The target is the GOLD domain of human SEC14-like protein 5.

Target sequence: SETYHSASVLRGAPHEVAVEILEGESVITWDFDILRGDVVFSLYHTKQAPRLGAREPGTRASGQLIDKGWVLGRDYSRVEAPLVCREGESIQGSHVTRWPGVYLLQWQMHSPPSSVACSLPGVDDVLTALHSPGPKCKLLYYCEV

Starting minibinder: VKGMSPSERIVYYAAEVAELLERLAANAENGEGLSRAERRKLTHSILQLEVAIRKDERERAAQ

Backbone model:
């Protein structure tokens, strides 16, 4: 049966799912609902083994899988353009793989740019800093190969 | 599906696509479309069928 999984996403703590492709060409298909908050969905490829904890047989590794020491473009590569997904949206998509290895589906909290150039401390700056933990994002997802 | 040859995968996914297209046609007679899950499955199966066809052609050419 098709079972959707729930995930929570916090700032700095993306949710990632590993899909291992053994044969070079295959199709990864995803289907997810954004229940709370806005997220950015990305798909990456790596030949390295991500951090994998103990898991039940027949389940995919999930959690925070990309090593913080990994460098994009060196240790893993983007294979789909990032997609901003808004609360309430349902997203379906597929990727035809070109290479074997591990593909990582990633949902991360969508944040407005923090590059606002105000250098003077003020009430708005303090409120922005205190707003740092932000609300938790939530989604339901399914993927298959 | 695992362990299938490209030609076996063609048969499997072609049957899946045919079934879903038949449902689409029947639903269209009532002004309806495919469900979200059926649309996902149709897209996935079409792509898998295309991949299997390309693999089958490459294997035949290499024989």
């Amino acid at each position: 049966s098709e079972t959707y999984h729930s995930a929570s996403v916090l700032r700095g703590a993306p949710h990632e799912v590993a899909v291992e492709i053994l044969e070079g060409e295959s199709v990864i298909t995803w289907d997810f609902d954004i229940l709370r908050g806005d997220v950015v969905f990305s798909l990456y490829h790596t030949k390295q083994a991500p951090r994998l904890g103990a898991r039940e047989p027949g389940t995919r590794a999930s959690g925070q899988l990309i090593d913080k020491g990994w460098v994009l473009g060196r240790d893993y590569s983007r294979v789909e353009a990032p997609l901003v997904c808004r609360e309430g949206e349902s997203i379906q998509g597929s990727h035809v793989t070109r290479w074997p290895g591990v593909y990582l589906l990633q949902w991360q909290m969508h944040s407005p740019p923090s590059s606002v150039a105000c250098s003077l401390p003020g009430v708005d700056d303090v409120l922005t800093a205190l707003h740092s933990p932000g609300p938790k994002c939530k989604l339901l997802y399914y993927c298959e190969v | 599906v695992k362990g299938m040859s490209p030609s076996e995968r063609i048969v499997y996914y072609a049957a899946e696509v045919a079934e879903l297209l038949e449902r689409l046609a029947a639903n269209a007679e009532n002004g309806e479309g495919l469900s979200r899950a059926e649309r996902r499955k149709l897209t996935h199966s079409i792509l898998q069928l295309e991949v299997a066809i390309r693999k089958d052609e490459r294997e035949r050419a290499a024989q």

All structures, and all judgments of whether binding rises, falls or holds, are computed rather than measured.

## Design 1: N30D/H44N

The binder's N30, on helix 1, has no lasting contact with the target. H44, on helix 2, rests against target V27, T29, E144 and V145 and hydrogen-bonds to T29. After N30D/H44N, the binder is predicted to bind about as before, so the starting sequence stays. N44 hydrogen-bonds to target T29 and E144, which may offset its reduced packing.

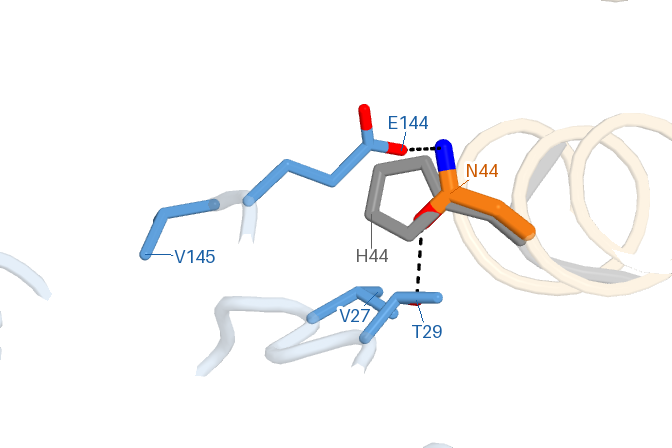
H44N, with the old side chain gray, the new one orange, and target V27, T29, E144 and V145 blue. In every panel, a dashed line is a polar contact in that particular model; the description keeps to bonds found in a majority of the models.

## Design 2: V1M/V17I/H44R/Q48N

Besides H44, this design replaces Q48, which touches target V27, and V1 and V17, both off the interface. The variant's predicted affinity stays about level with the start. R44 keeps the hydrogen bond to target T29 and forms a salt bridge with E144, while binder K55 loses target E23 and E25. Gains and losses may cancel.

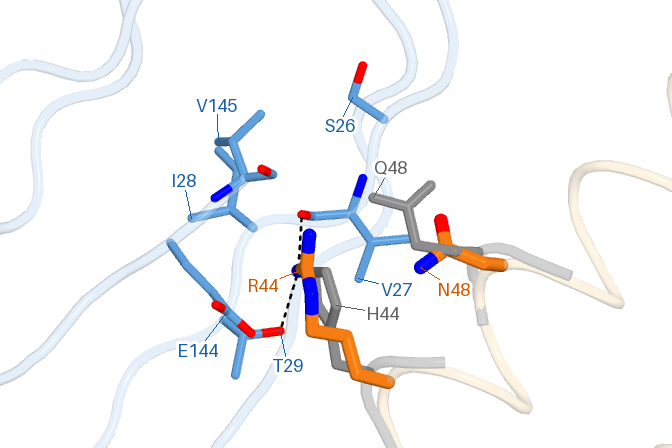
H44R/Q48N beside target V27, T29, E144 and V145.

## Design 3: H44N/V51L

H44N returns with a replacement of V51, which lies against target E25. This pair is predicted to weaken the interaction greatly. L51 reaches target S26 and V96 too, but binder L47 loses V96, binder R54 and K55 lose salt bridges, and N44 bonds only to target T29. Since H44N is tolerated in design 1, the likelier cause is the larger leucine unsettling its neighbors.

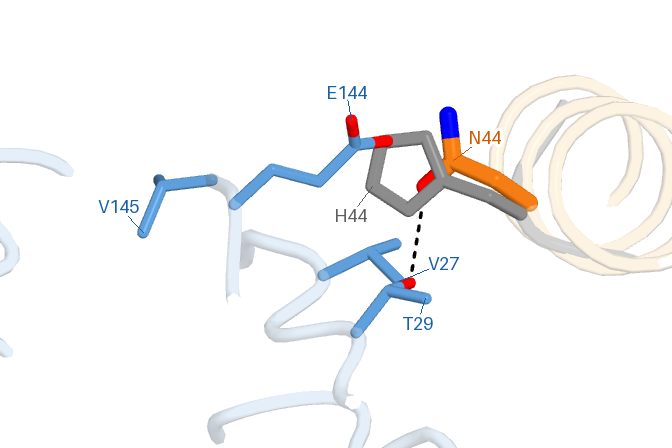
H44N beside target V27, T29, E144 and V145.

## Design 4: H44R/D56E

Arginine again replaces the histidine that bonds to target T29, while binder D56 has no steady partner. The predicted result is parity with the start. R44 pairs with target E144 and hydrogen-bonds to T29 and the backbone of V27 and V145, but binder K55 loses its bridge to target E23. New contacts at one position need not improve the whole interface.

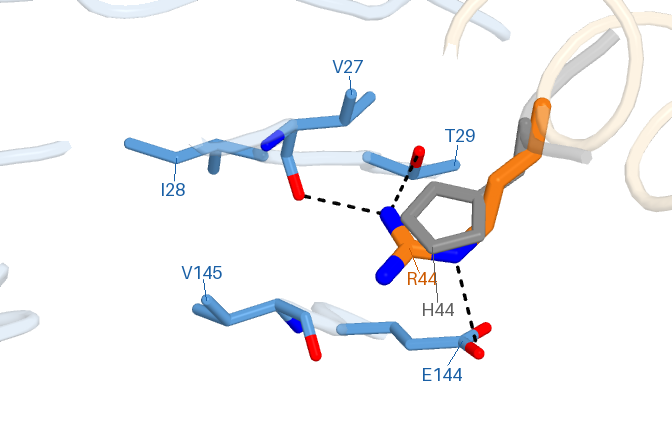
H44R beside target V27, T29, E144 and V145.

## Design 5: A37R/K41R

On binder helix 2, A37 only grazes target E2, and K41 has no steady contact. After A37R/K41R, the binder is expected to bind slightly tighter, and this becomes the best design so far, with both replacements carried forward. R37 packs against target E2 and forms a salt bridge with it, whereas R41 just brushes it. The new charge pair plausibly explains the gain, though neither replacement is tested alone.

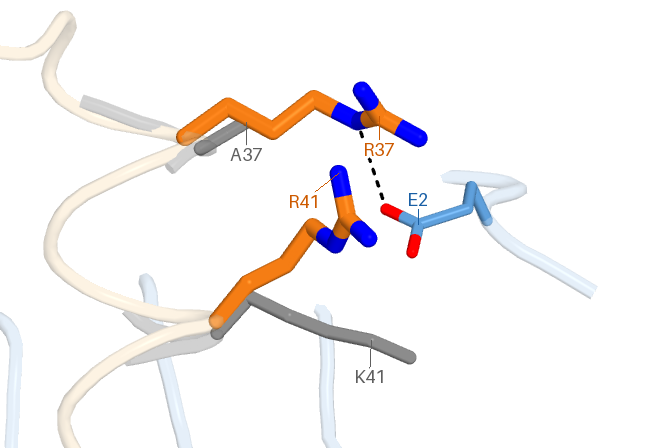
A37R/K41R beside target E2.

## Design 6: R37A/H44Y

R37 now pairs with target E2, and H44 hydrogen-bonds to both target T29 and E144. The R37A/H44Y variant's modelled affinity sinks far below that of the best design so far. A37 loses its partner, and Y44 packs against target V27, T29 and E144 without either hydrogen bond. Binder R36 also loses hydrogen bonds, so the cost may be spread over several polar contacts.

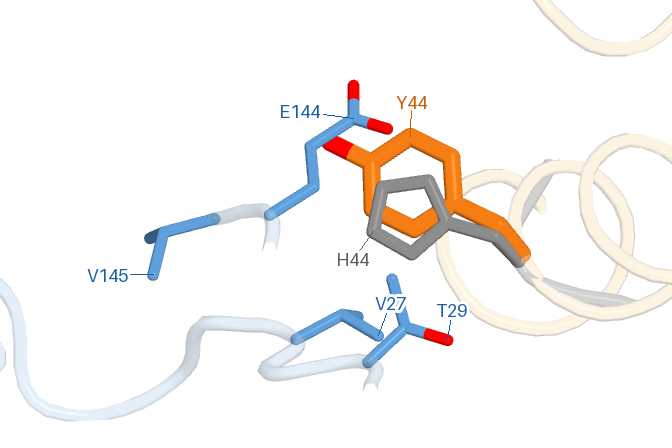
H44Y beside target V27, T29, E144 and V145.

## Design 7: R37A/L47D

R37A again removes a partner of target E2, this time with a replacement of L47, which sits on target V27 and V96. Together they are expected to weaken the interaction greatly. D47 still touches target V27 and gains a hydrogen bond to S94, but loses V96. Placing a carboxylate beside valines costs it water, which probably compounds the loss of R37.

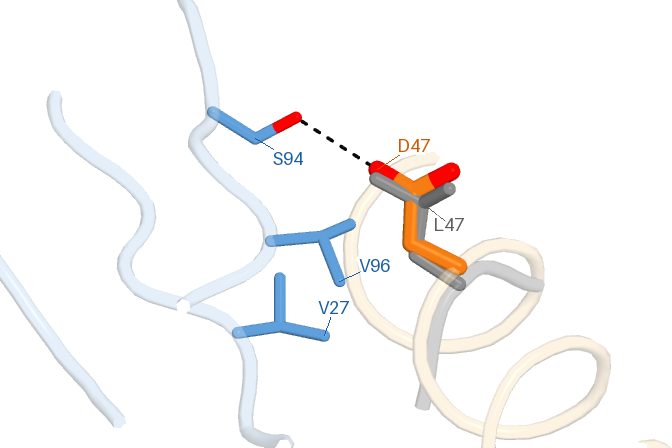
L47D beside target V27, S94 and V96.

## Design 8: R40L/H44V

Binder R40 forms salt bridges with target E2 and D31, hydrogen-bonds to Y4, and lies against T29, D31 and Y142. With both it and H44 made hydrophobic, the computed result is a large loss. L40 retains packing and V44 touches only target T29, but every polar bond from these positions disappears. Packing alone seems insufficient on this acidic surface.

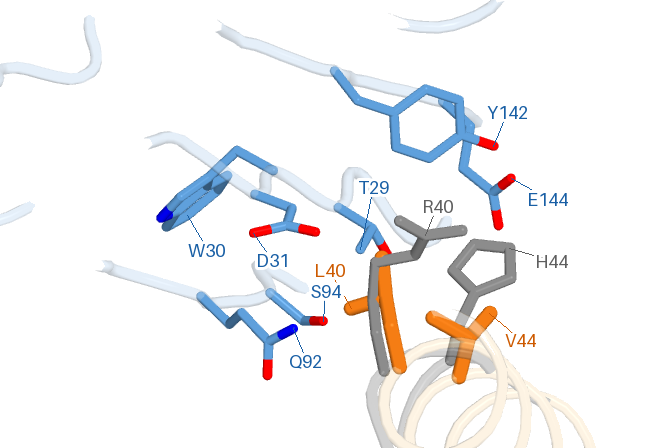
R40L/H44V beside target T29, D31, Q92, Y142 and E144.

## Design 9: R37M/E57A

Methionine replaces the arginine at 37 that pairs with target E2, and binder E57 has no steady contact. After R37M/E57A, the binder is predicted to bind more loosely. M37 still touches target E2 but cannot form a salt bridge. This suggests that reach alone is not enough here, although E57A may contribute.

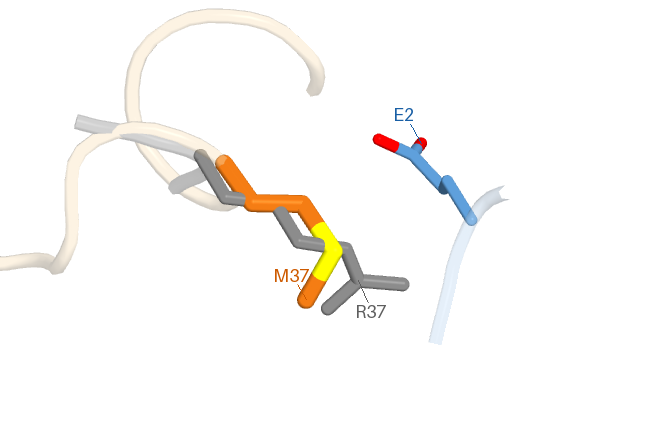
R37M beside target E2.

## Design 10: R36K/R40Q

Binder R36 bridges target D31 and D33 and hydrogen-bonds to F32, S90 and Q92, while R40 bridges target E2 and D31. This variant's computed affinity falls far below that of the best design so far. K36 keeps both salt bridges, but Q40 loses its two despite bonding to the backbone of target W30, and the binder shifts position. Lost charge at 40 is a plausible cause, though the replacements cannot be separated.

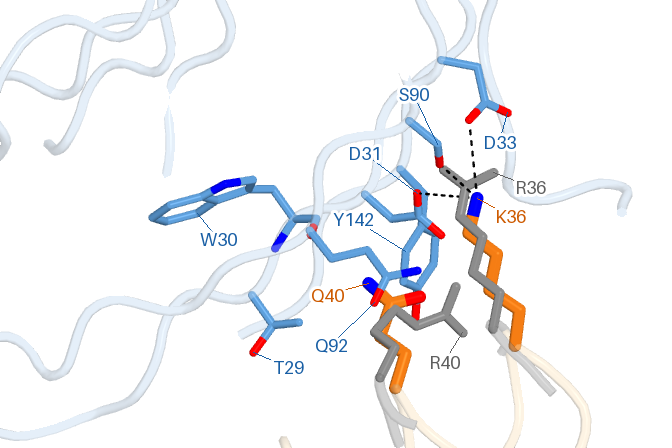
R36K/R40Q beside target T29, W30, D31, D33, S90 and Q92.

## Design 11: R36E/H44L

These replacements reverse the charge facing target D31 and D33 and remove the histidine bonded to target T29 and E144. The pair is predicted to weaken the interaction severely. The binder cannot be placed reliably, so there are no new contacts to read. Repulsion between acids and lost hydrogen bonds are both reasonable suspects.

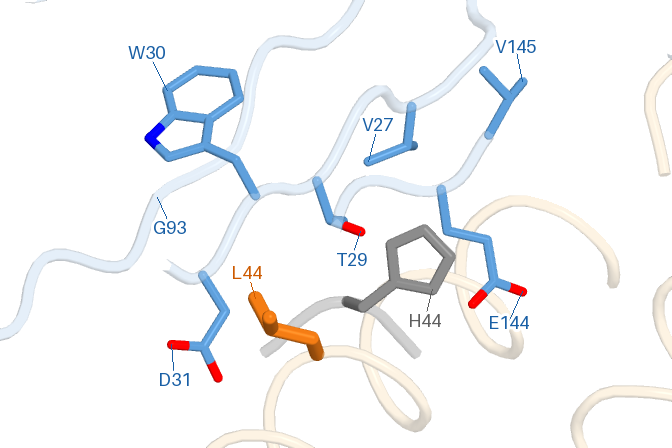
H44L with target V27, T29, E144 and V145.

## Design 12: R9K/H44N

Binder R9, on helix 1, has no steady partner, while H44 both packs and hydrogen-bonds around target T29. The modelled result for R9K/H44N is a slight loss. N44 keeps the bonds to target T29 and E144 but no longer reaches V27 or V145, and binder R40 loses its bridge to target E2. Taken with design 1, asparagine looks at best an even trade.

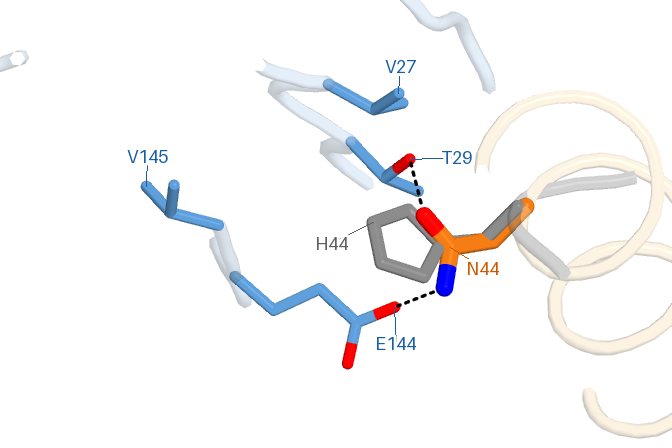
H44N beside target V27, T29, E144 and V145.

## Design 13: R36Y/R54Q

Binder R36 pairs with target D31 and D33, and R54 with target E25. After R36Y/R54Q, the binder is expected to bind much as before, and neither replacement is kept. Y36 lies against target D31, S90 and Q92 and hydrogen-bonds to the backbone of I91 and Q92, perhaps compensating for the lost bridges. Binder R37 trades its bridge to target E2 for contacts with Y4. Q54 has no steady contact, hinting that the bridge from 54 is dispensable.

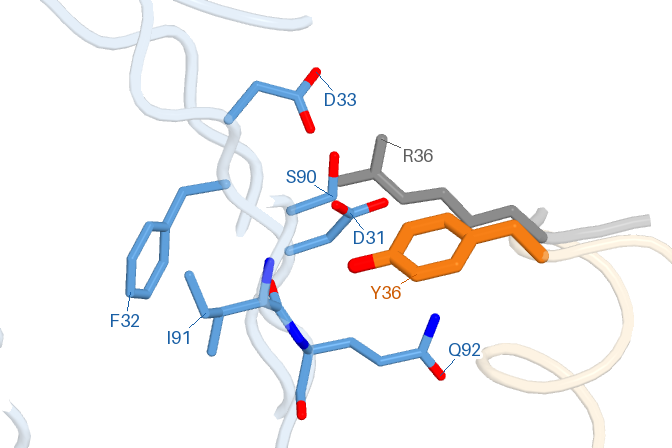
R36Y beside target D31, D33, S90, I91 and Q92.

## Design 14: R37Y/L47H

Aromatic rings replace R37, which pairs with target E2, and L47, which covers target V27 and V96. The variant's modelled affinity drops far below that of the best design so far. Y37 touches target E2 without a salt bridge, and H47 touches both valines and target S94. As in design 7, lost charge at 37 and a more polar residue at 47 may both hurt.

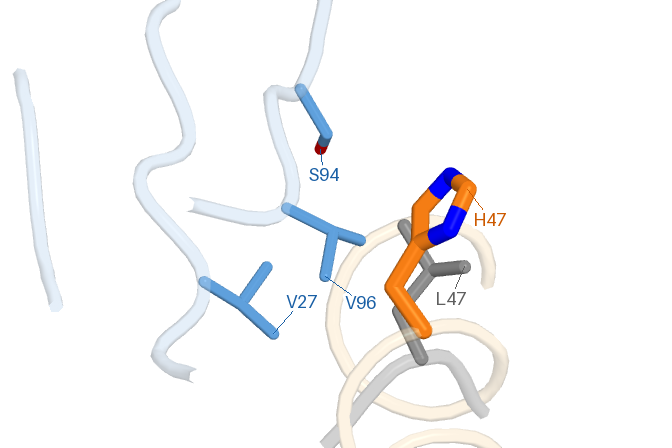
L47H beside target V27, S94 and V96.

## Design 15: R23I/R37A/H44R/Q48N

Binder R23 is off the interface, R37 pairs with target E2, and H44 and Q48 both touch target V27. Replacing all four is predicted to weaken the interaction. A37 merely grazes target Q92, R44 bridges target E144 but misses T29, and N48 stays on target V27. Because H44R/Q48N is tolerated in design 2, suspicion falls on R37A and the missing hydrogen bond.

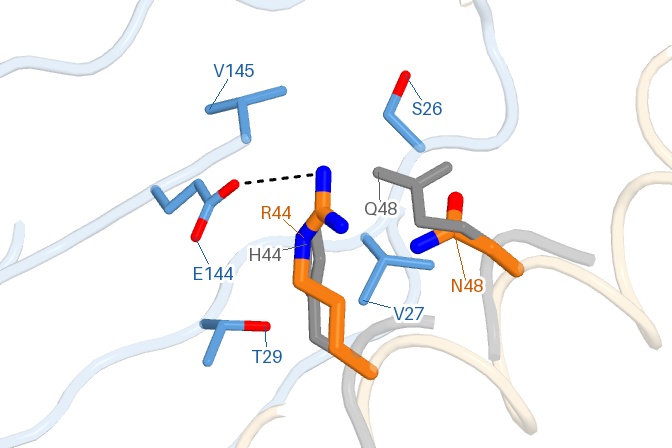
H44R/Q48N beside target V27, T29, E144 and V145.

## Design 16: H44L/Q48Y

Binder H44 and Q48, one helical turn apart, share target V27, and H44 also bonds to target T29 and E144. The computed result for H44L/Q48Y is a large loss. No trustworthy bound arrangement emerges, so contacts cannot explain it. Leucine's side chain cannot hydrogen-bond, and tyrosine may be too bulky, but both explanations are conjecture.

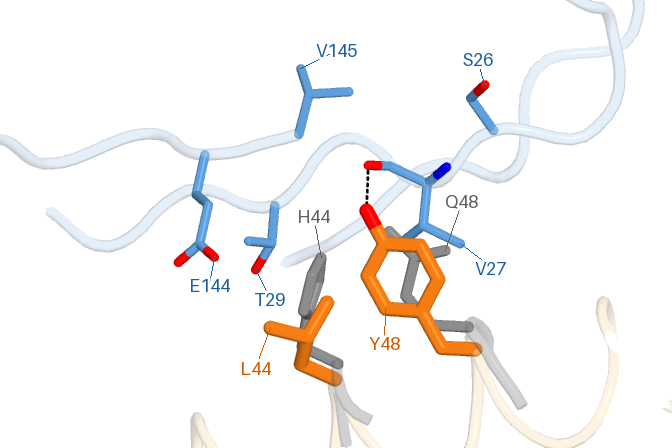
H44L/Q48Y with target V27, T29, E144 and V145.

## Design 17: S7A/E29R/Q48T/R54M

Binder S7 and E29 lack steady contacts, Q48 touches target V27, and R54 pairs with target E25. After these replacements, the binder is expected to bind about as before, and none is kept. T48 only skims target V27, M54 rests against target E25, and binder R39 gains a hydrogen bond to target Q92. Again, charge at 54 appears optional.

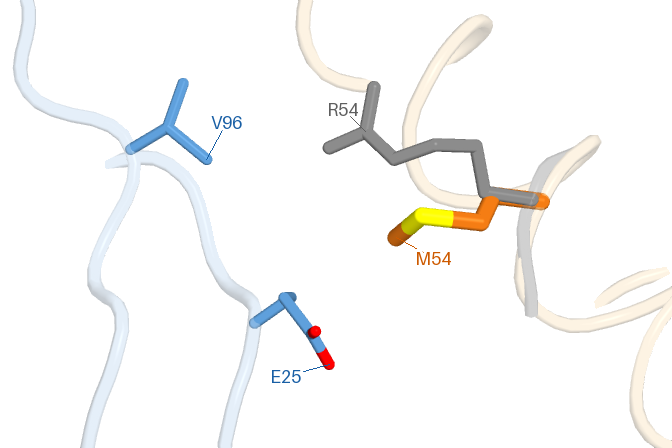
R54M beside target E25 and V96.

## Design 18: I10V/Q48N

Both replacements shorten a side chain: I10, on helix 1, has no steady target contact, and Q48 touches target V27. The variant's computed affinity rises above that of the best design so far, and both are carried forward. N48 still touches target V27, V10 stays off the interface, and binder H44 loses its hydrogen bond to target E144. The contacts do not explain the gain, and designs 2 and 15 carry Q48N without improving.

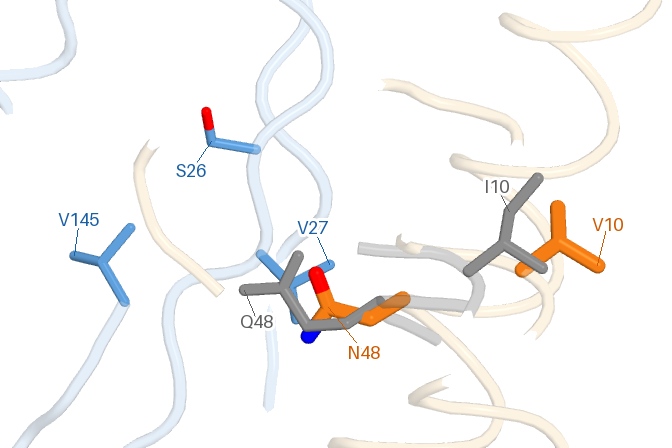
I10V/Q48N with target S26, V27 and V145.

## Design 19: S7A/E22R/L24Q/E57A

Binder S7, E22 and L24 lie on helix 1 and E57 on helix 2, all without steady target contacts. The set is predicted to strengthen the interaction slightly, and it is kept. The new residues also stay off the interface, but binder R40 gains a salt bridge with target E144. A more positive net charge may suit this acidic site, though no single replacement can be credited.

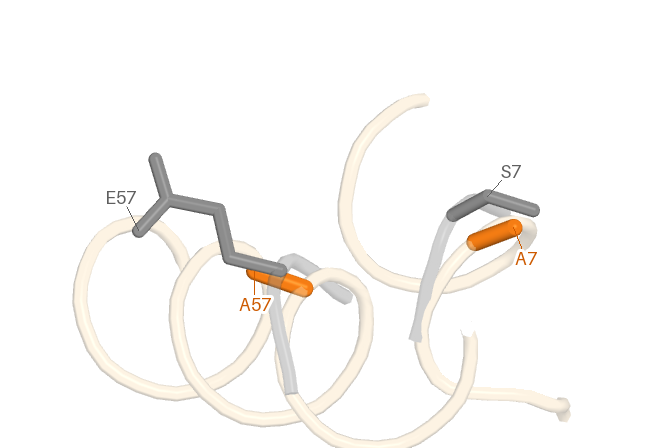
S7A/E57A, with no target residue close enough to be drawn.

## The resulting binder

The best design overall is design 19: VKGMSPAERVVYYAAEVAELLRRQAANAENGEGLSRRERRRLTHSILNLEVAIRKDARERAAQ

It carries S7A/I10V/E22R/L24Q/A37R/K41R/Q48N/E57A. Its interface is modelled with confidence, and it is predicted to bind far better than the start.

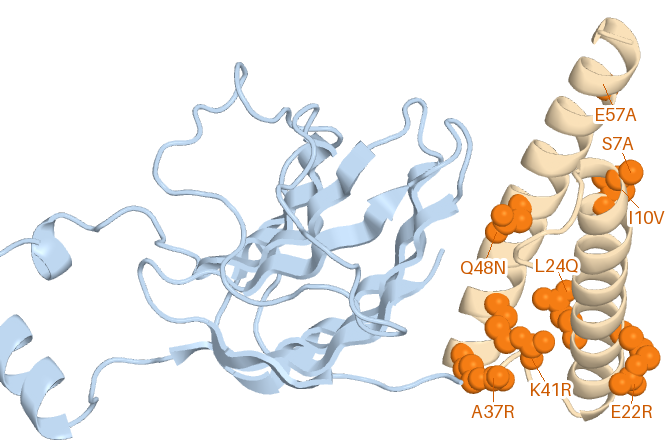
The whole final complex, with the target pale blue, the binder pale orange, and side chains that differ from the start as orange spheres.

The predictions favor a positively charged helix 2 laid across the target's strands and acidic loops. They favor arginine at binder position 40, which reaches target E2, D31 and E144, and at 37, beside target E2. At 36, arginine pairs with target D31 and D33, although tyrosine appears able to substitute through packing and backbone hydrogen bonds. Position 44 seems to need a polar side chain that bonds to target T29: histidine is retained, and asparagine or arginine can come close.

Further along the binder, the predictions favor leucine at 47 over target V27 and V96, a compact valine at 51, and a modest polar residue such as asparagine at 48. Binder R9, R54, K55 and R58 meet the target's acidic E23 and E25, with position 54 tolerating neutral replacements.

The predictions disfavor uncharged residues at 37 or 40, an acid at 36, valine, leucine or tyrosine at 44, polar residues at 47, and extra bulk at 48 or 51. Each of these warnings rests on designs with several replacements, so the patterns that recur deserve the most weight.